Shaping a minibinder against avidin

The surface this binder covers on avidin, the biotin-binding protein of birds, has two parts. One is an exposed strand and adjoining loop, mostly of small and polar residues. Beside it lies a pocket lined with tryptophan, phenylalanine and leucine. The binder is an 80-residue protein of helices and strands, ending in a loop-like tail.

Target sequence: PRVFSSPQLLALLMWLRWQKLYKLCLLKTRQCNLTGWWKNDLGSKMYVSEVDSQGNFSGEYHTAVSSAQKPIEPSPLVGSQHLDEDGQCTFGFTVNWKFSDSTAVFVGQCFAEKGEEEILQTSWLLREKVDSQPNNWKATRSGQNIFTRMG

Starting binder: MSRIEELRERIKELSADPDALESEEFKDAIKALYLALKEESGDVADQIAVDLSDGTALVYNFENDELVESESVPFTYGLQ

Backbone model:
């Protein structure tokens, strides 16, 4: 039979406990980091720069819809994410469209389930510029987008 | 002037005339633009939008390089 003396058994159990805690720590440091290329369920793409130590990022948004009247141009985005230890953090970003006088904001949460692709579940508001305040009532739309990693 | 620029200019002309919006020439120009963009970059959006003067847009959807449907929306913008 494999019988350790009392001190050797304690050392082994402490080492095994430390390995288990270390693995759990690595799992907790598996953060949803938004850096990289994403596509939404409508075919739009976005690039998010390296997320800094404060959670800030910038990037580009490439709409899925082409304009028949103007060339497509990427539009800048700026935002931030929470740096939660558990991952699956929340975030927000603003897109200032280059080919229109409108602004979009996205808020959402990253989900990174074991064995599945990371997703960004978002809600957005699009504010269009109107000529005068009486037209304000028609200026804002809202919706949802799901982004996944681009390969 | 490139083929794509020519198509965009023609589409602008036709889109200013309500009667022309239903014409086969307009639809042919939209399809030609889609194909030209695909040939130029290989990465073309499946939807092409035409902004109209009344603040609405027409959105043309493509599948397998064919126009499959169009729809009118309250306005168009780059958000998707």

The structures and binding outcomes here are computational estimates, and none has been measured. Each trial mutates the template, meaning the best binder so far.

At the start, the binder's first strand pairs with avidin's backbone at S66 and A68, its first helix leans on avidin's S67 to P71, and its tail reaches the pocket around avidin's W97 and W124. Binder D43 forms a salt bridge with avidin's K45.

The first trial combines Q47K and E69Y. Binder Q47, in the first strand, rests on avidin's V65 and pairs with its S66 backbone, while binder E69, in the third strand, has no steady target contact. The calculation favors the pair, which becomes the template. K47 preserves both interactions, as lysine's long aliphatic stem allows, and Y69 stays off the target. Binder L79 gains contact with avidin's F99, but neither mutation can be credited alone.

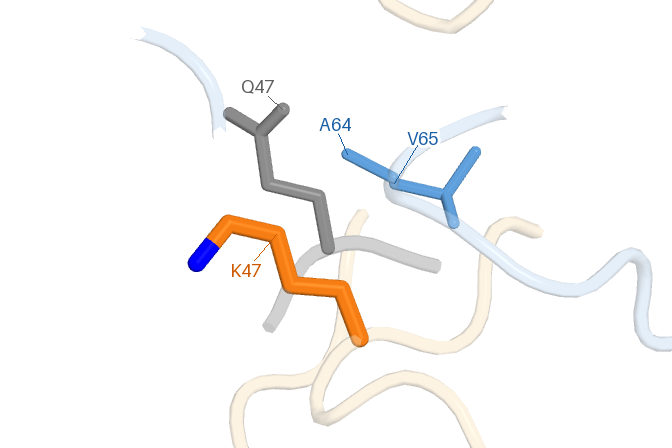
Q47K beside avidin's A64 and V65, with the old side chain gray, the new one orange and target residues blue. Here and below, any dashes link polar atoms that lie close in one sampled model; some don't hold up in repeat predictions, and the text doesn't count them.

Trial 2 makes V50Q and D51L in the first strand. V50 grazes avidin's A68 and Q69, and the backbone of D51 hydrogen-bonds to that Q69. The variant underperforms badly in silico, with no reliable binding pose. Swapping polar and hydrophobic character at adjacent positions may unsettle the strand.

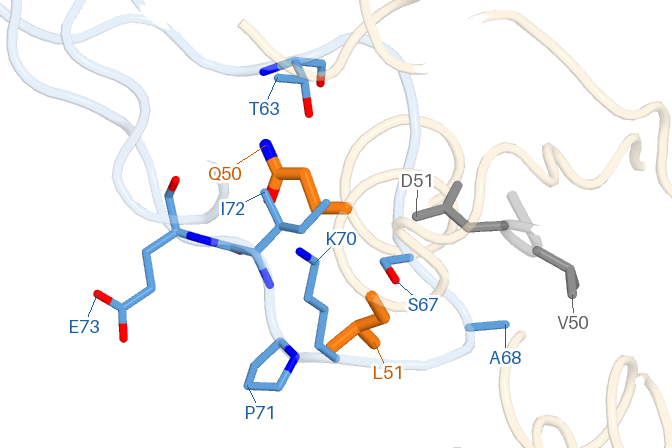
V50Q and D51L overlaid on the template's pose, near avidin's S67, A68, K70 and P71.

Trial 3 pairs D51P with Q80A. D51 makes that same backbone bond, while the terminal Q80 touches avidin's L42 and W124 and bonds through its backbone to S44. The change is predicted to impair binding. A80 still makes backbone bonds, to avidin's N40, S44 and Y61, but leaves L42. P51 merely rests against avidin's Q69, and binder I11 and K12 lose loop interactions. Proline's lack of an amide hydrogen may explain the missing bond at 51.

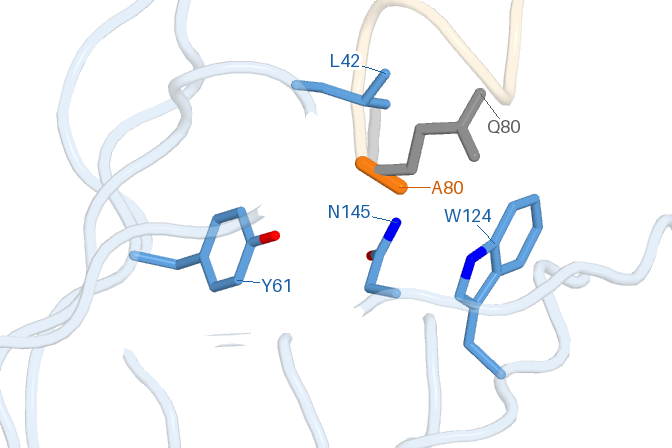
Q80A among avidin's L42, Y61, W124 and N145.

Next come L37E and A45P. L37, in the second helix, brushes avidin's S66, and A45, in the loop before the first strand, sits on avidin's V65. Binding is predicted to improve, and both mutations are kept. E37 makes no steady target contact, whereas P45 spreads across avidin's A64, V65 and S66, and binder K47 adds a backbone bond to S66. Proline plausibly stiffens the approach to the paired strand, though E37 may also contribute.

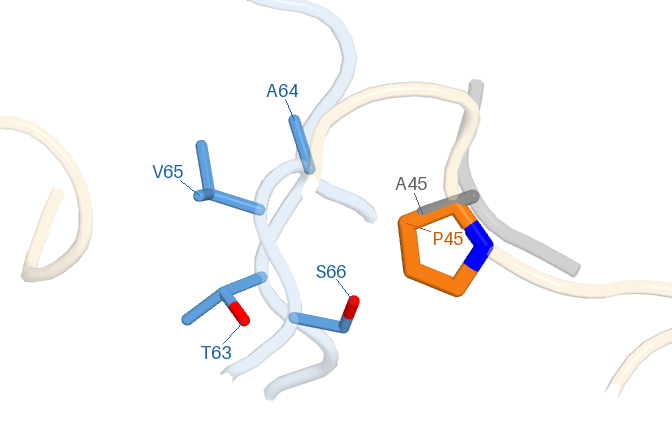
A45P against avidin's T63, A64, V65 and S66.

Trial 5 introduces Y34R in the second helix and N61H in the second strand, where neither original residue steadily touches avidin. The calculation is essentially indifferent, so the template stays. The new side chains also remain clear of the target, and binder P45 loses contact with avidin's V65 at no evident cost.

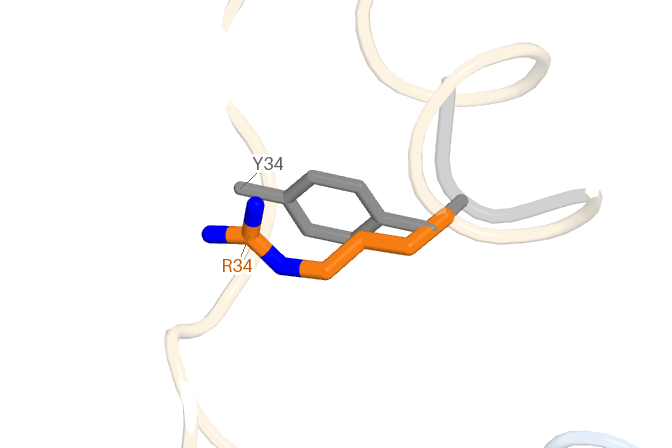
Y34R, with no avidin residue close enough to draw.

In trial 6, A49Q and Y77F alter a strand residue paired with avidin's S66 and A68 and a tail residue lying on its V65. This pair is disfavored by the calculation. Q49 keeps the backbone pairing, but F77 moves to avidin's F99, and binder F75, T76 and Q80 each lose a contact. Without its hydroxyl, the ring may prefer more hydrophobic surroundings and pull the tail out of place, although the bulkier Q49 could also matter.

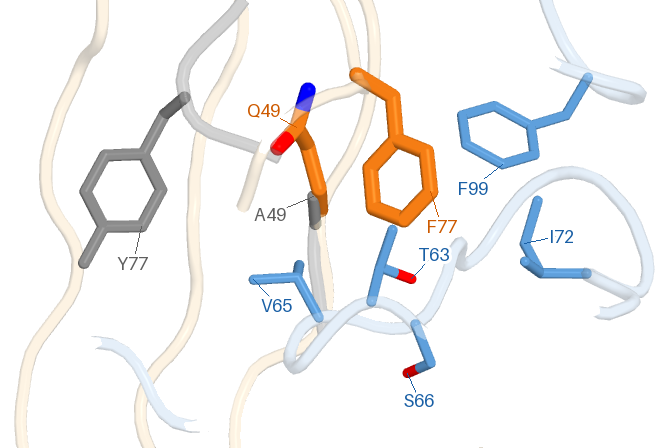
A49Q and Y77F with avidin's T63, V65, S66, I72 and F99.

Trial 7 tries P45D and T76F. P45 covers avidin's A64 to S66, and T76, in the tail, touches avidin's L126. Predicted binding deteriorates sharply, and the binder cannot be placed with confidence. Aspartate would put a charge on a small nonpolar patch, and phenylalanine might crowd the tail.

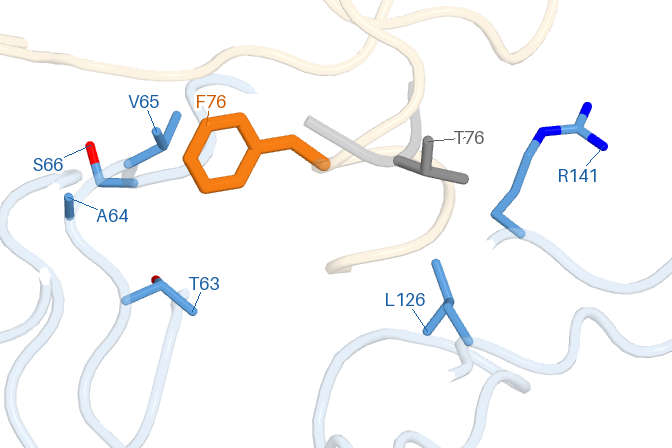
T76F overlaid on the template's pose, near avidin's T63, V65, L126 and R141.

Trial 8 combines R8I and I48H. R8, in the first helix, hydrogen-bonds to the backbone of avidin's S67 and K70 and lies against P71, while I48, in the first strand, meets avidin's A68. The calculation strongly disfavors the result and finds no dependable pose. Isoleucine cannot replace arginine's side-chain hydrogen bonds, and histidine is probably a poor partner for alanine's methyl group.

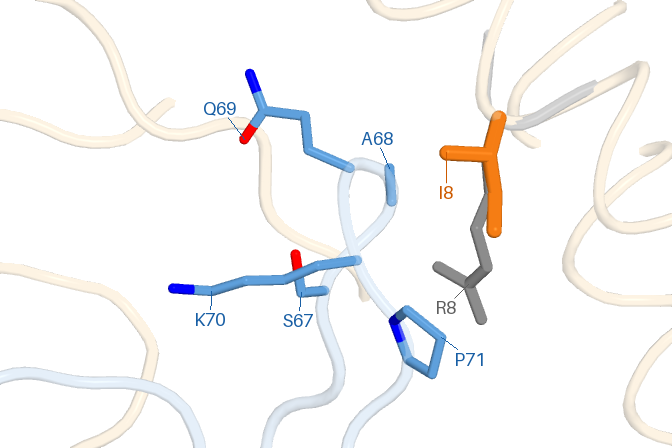
R8I overlaid on the template's pose, beside avidin's loop from S67 to P71.

Trial 9 restores the original alanine with P45A and adds F75K. P45 spans avidin's A64 to S66, and F75, in the tail, rests on avidin's E128. In silico the pair falls far behind the template, and its placement is uncertain. Alanine was compatible with a pose in the starting design, so the trouble may lie in losing the proline and the aromatic ring together.

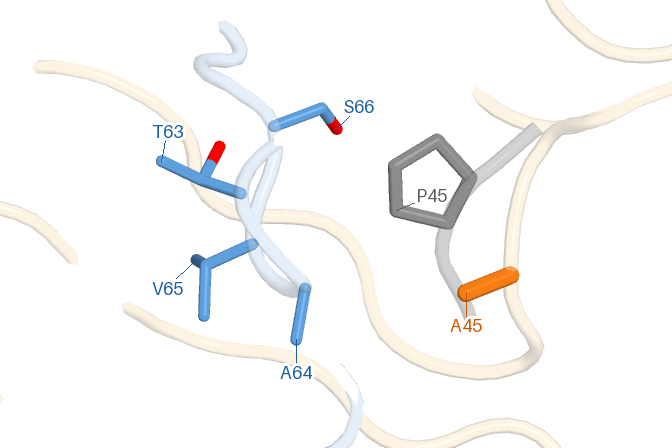
P45A overlaid on the template's pose, beside avidin's T63 to S66.

I48L and A49T follow, in the stretch where I48 touches avidin's A68 and A49 pairs with its S66 and A68 backbone. They are predicted to impair binding severely, leaving no trustworthy pose. Both look conservative, but shifting a branch point and adding another may be too much for a closely fitted strand.

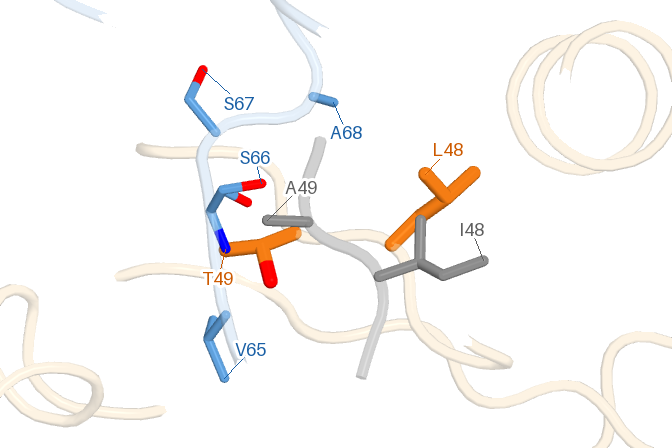
I48L and A49T alongside avidin's V65 to A68.

Trial 11 changes the tail's tip with L79Y and Q80I. L79 nestles among avidin's W97, F99, S100 and L126, and Q80 contacts avidin's L42 and hydrogen-bonds to S44 and W124. The variant is heavily disfavored, with no convincing computed pose. Tyrosine may be too large for the leucine's place, and isoleucine lacks glutamine's polar amide.

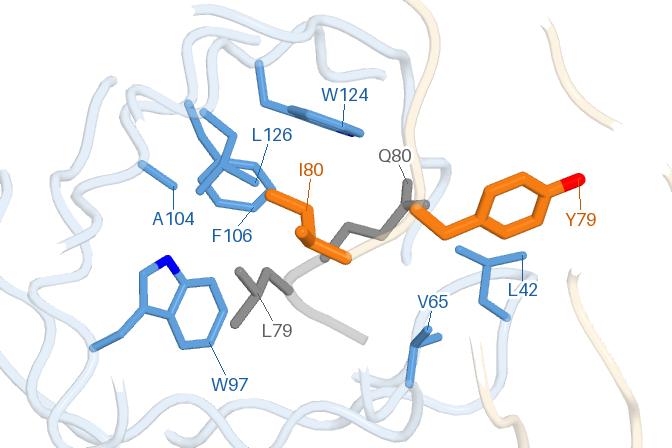
L79Y and Q80I amid avidin's L42, W97, F106, W124 and L126.

Trial 12 makes A20N in a loop and L58R in the second strand, both positions without steady target contact. This design outperforms the template in silico and replaces it. Neither new residue engages avidin, but binder F75 gains avidin's L126 and R141, while L79 loses S100. Any effect is presumably indirect, and the contacts do not establish its cause.

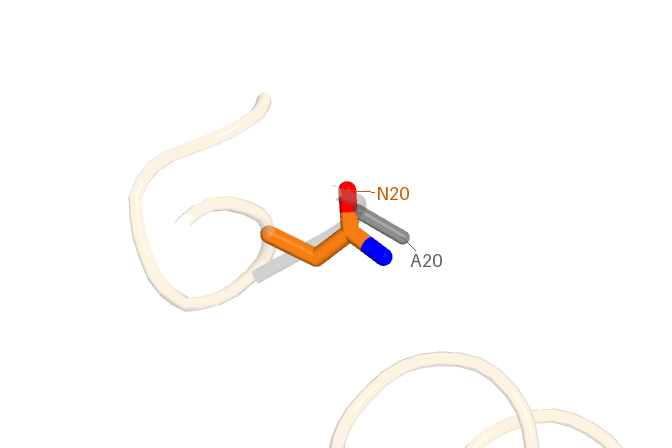
A20N, with no avidin residue within drawing range.

Trial 13 revisits Y34R and F75K together. Y34 has no steady target contact, while F75 now lies across avidin's L126, E128 and R141. The predicted loss of binding is large, and no pose is well supported. Removing the ring's packing is a possible cause, but Y34R accompanies it.

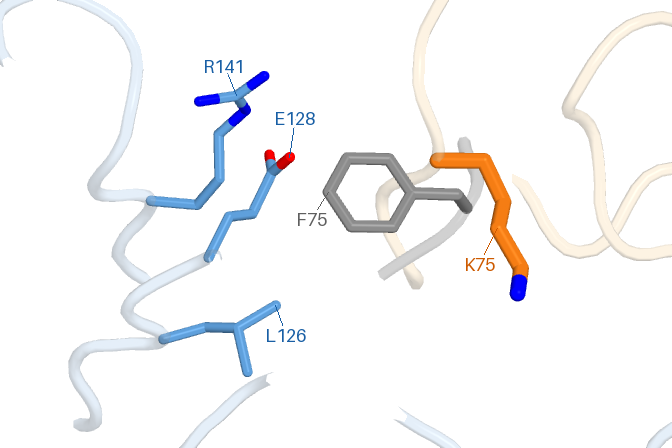
F75K overlaid on the template's pose, near avidin's L126, E128 and R141.

Trial 14 pairs P45G with L79M. In this template, P45 touches avidin's A64 to S66 and I72, and L79 touches its W97, F99 and L126. The variant underperforms by a wide margin in silico. M79 retains leucine's partners and adds avidin's S100, but G45 only skims avidin's A64, and binder E37 and V44 lose avidin's I72. That pattern suggests a loosened loop, without clearing the methionine.

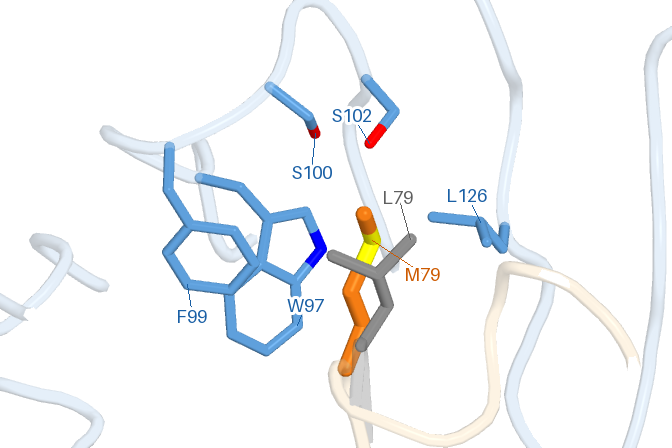
L79M among avidin's W97, F99, S100, S102 and L126.

In trial 15, I48G and L79F replace the isoleucine against avidin's A68 and the leucine in its aromatic pocket. The calculation goes heavily against them and settles on no reliable pose. Glycine removes the packing side chain and tends to destabilize strands, while phenylalanine may overfill the pocket.

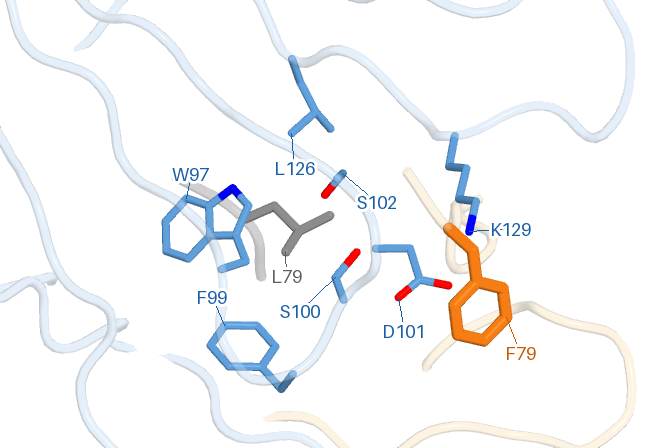
L79F overlaid on the template's pose, near avidin's W97, F99, S100 and L126.

Trial 16 joins N61H and F75K. Binder N61 has no steady target contact, and F75 covers avidin's L126, E128 and R141. The pair is predicted to improve binding and becomes the template. Neither H61 nor K75 holds onto avidin, but binder K47 now touches avidin's L42 and bonds to its backbone, and R8 gains avidin's P71. The ring at 75 thus appears dispensable in this setting. The contacts do not explain why F75K fares so differently with other partners.

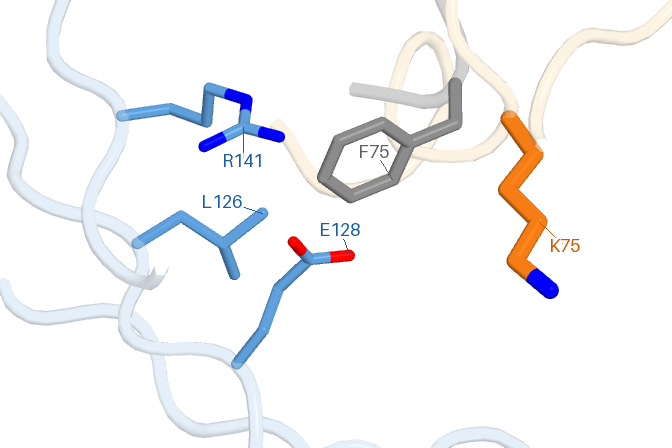
F75K near avidin's L126, E128 and R141.

Trial 17 makes E37Y and L79A. E37 just reaches avidin's S66, and L79 sits among its W97, F99, S100 and L126. Binding is predicted to suffer greatly. Y37 gains avidin's S66 and I72 and a bond to the S67 backbone, while binder R8 loses its own bond there. A79 shifts to avidin's W124 and N145, abandoning leucine's partners. The new contacts probably cannot offset the lost pocket packing, though tyrosine may itself disturb the loop.

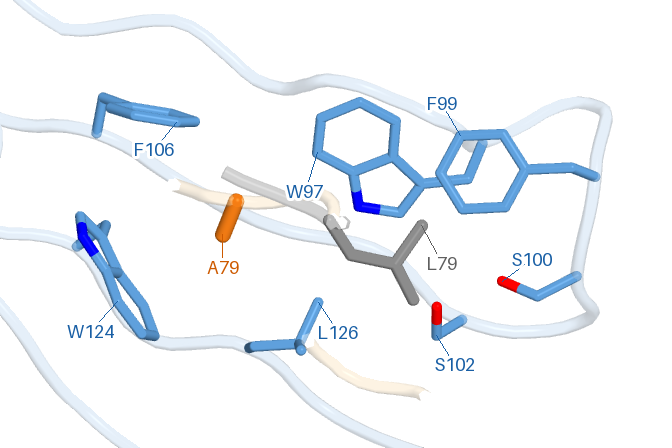
L79A in the pocket formed by avidin's W97, F99, F106, W124 and L126.

The best design comes from trial 16 and far outperforms the start in silico, with a confidently modelled interface. It carries A20N, L37E, A45P, Q47K, L58R, N61H, E69Y and F75K.

Final binder: MSRIEELRERIKELSADPDNLESEEFKDAIKALYLAEKEESGDVPDKIAVDLSDGTARVYHFENDELVYSESVPKTYGLQ

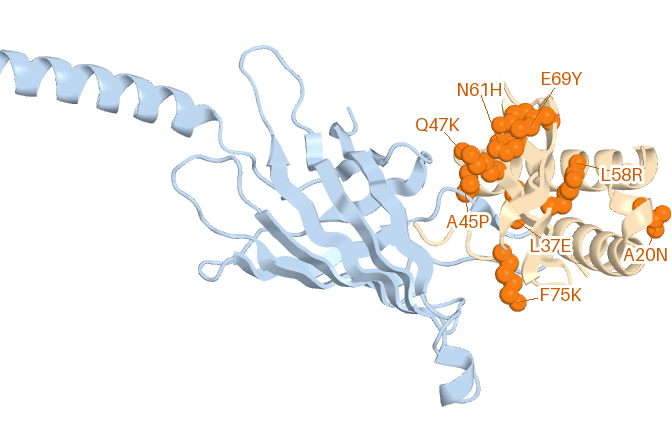
The final complex, with avidin pale blue, the binder pale orange and side chains that differ from the start as orange spheres.

Because mutations came in pairs, individual preferences remain inferences. The predictions favor a binder strand paired with avidin's S66 and A68, with proline at 45 leading in, a long side chain such as lysine at 47, isoleucine at 48, small alanine at 49 and a backbone free to hydrogen-bond at 51. Arginine at binder position 8 ties down avidin's loop backbone, while I11 and L33 help enclose its A68. In the tail, they favor leucine at 79 against avidin's W97, F99 and L126, flanked by T76, Y77 and polar Q80.

The things to avoid are replacing the proline, reshaping positions 48 to 51, and making residue 79 larger, smaller or more flexible, since every variant doing so is disfavored. Position 75 depends on context, and extra contacts alone are no guarantee of better predicted binding.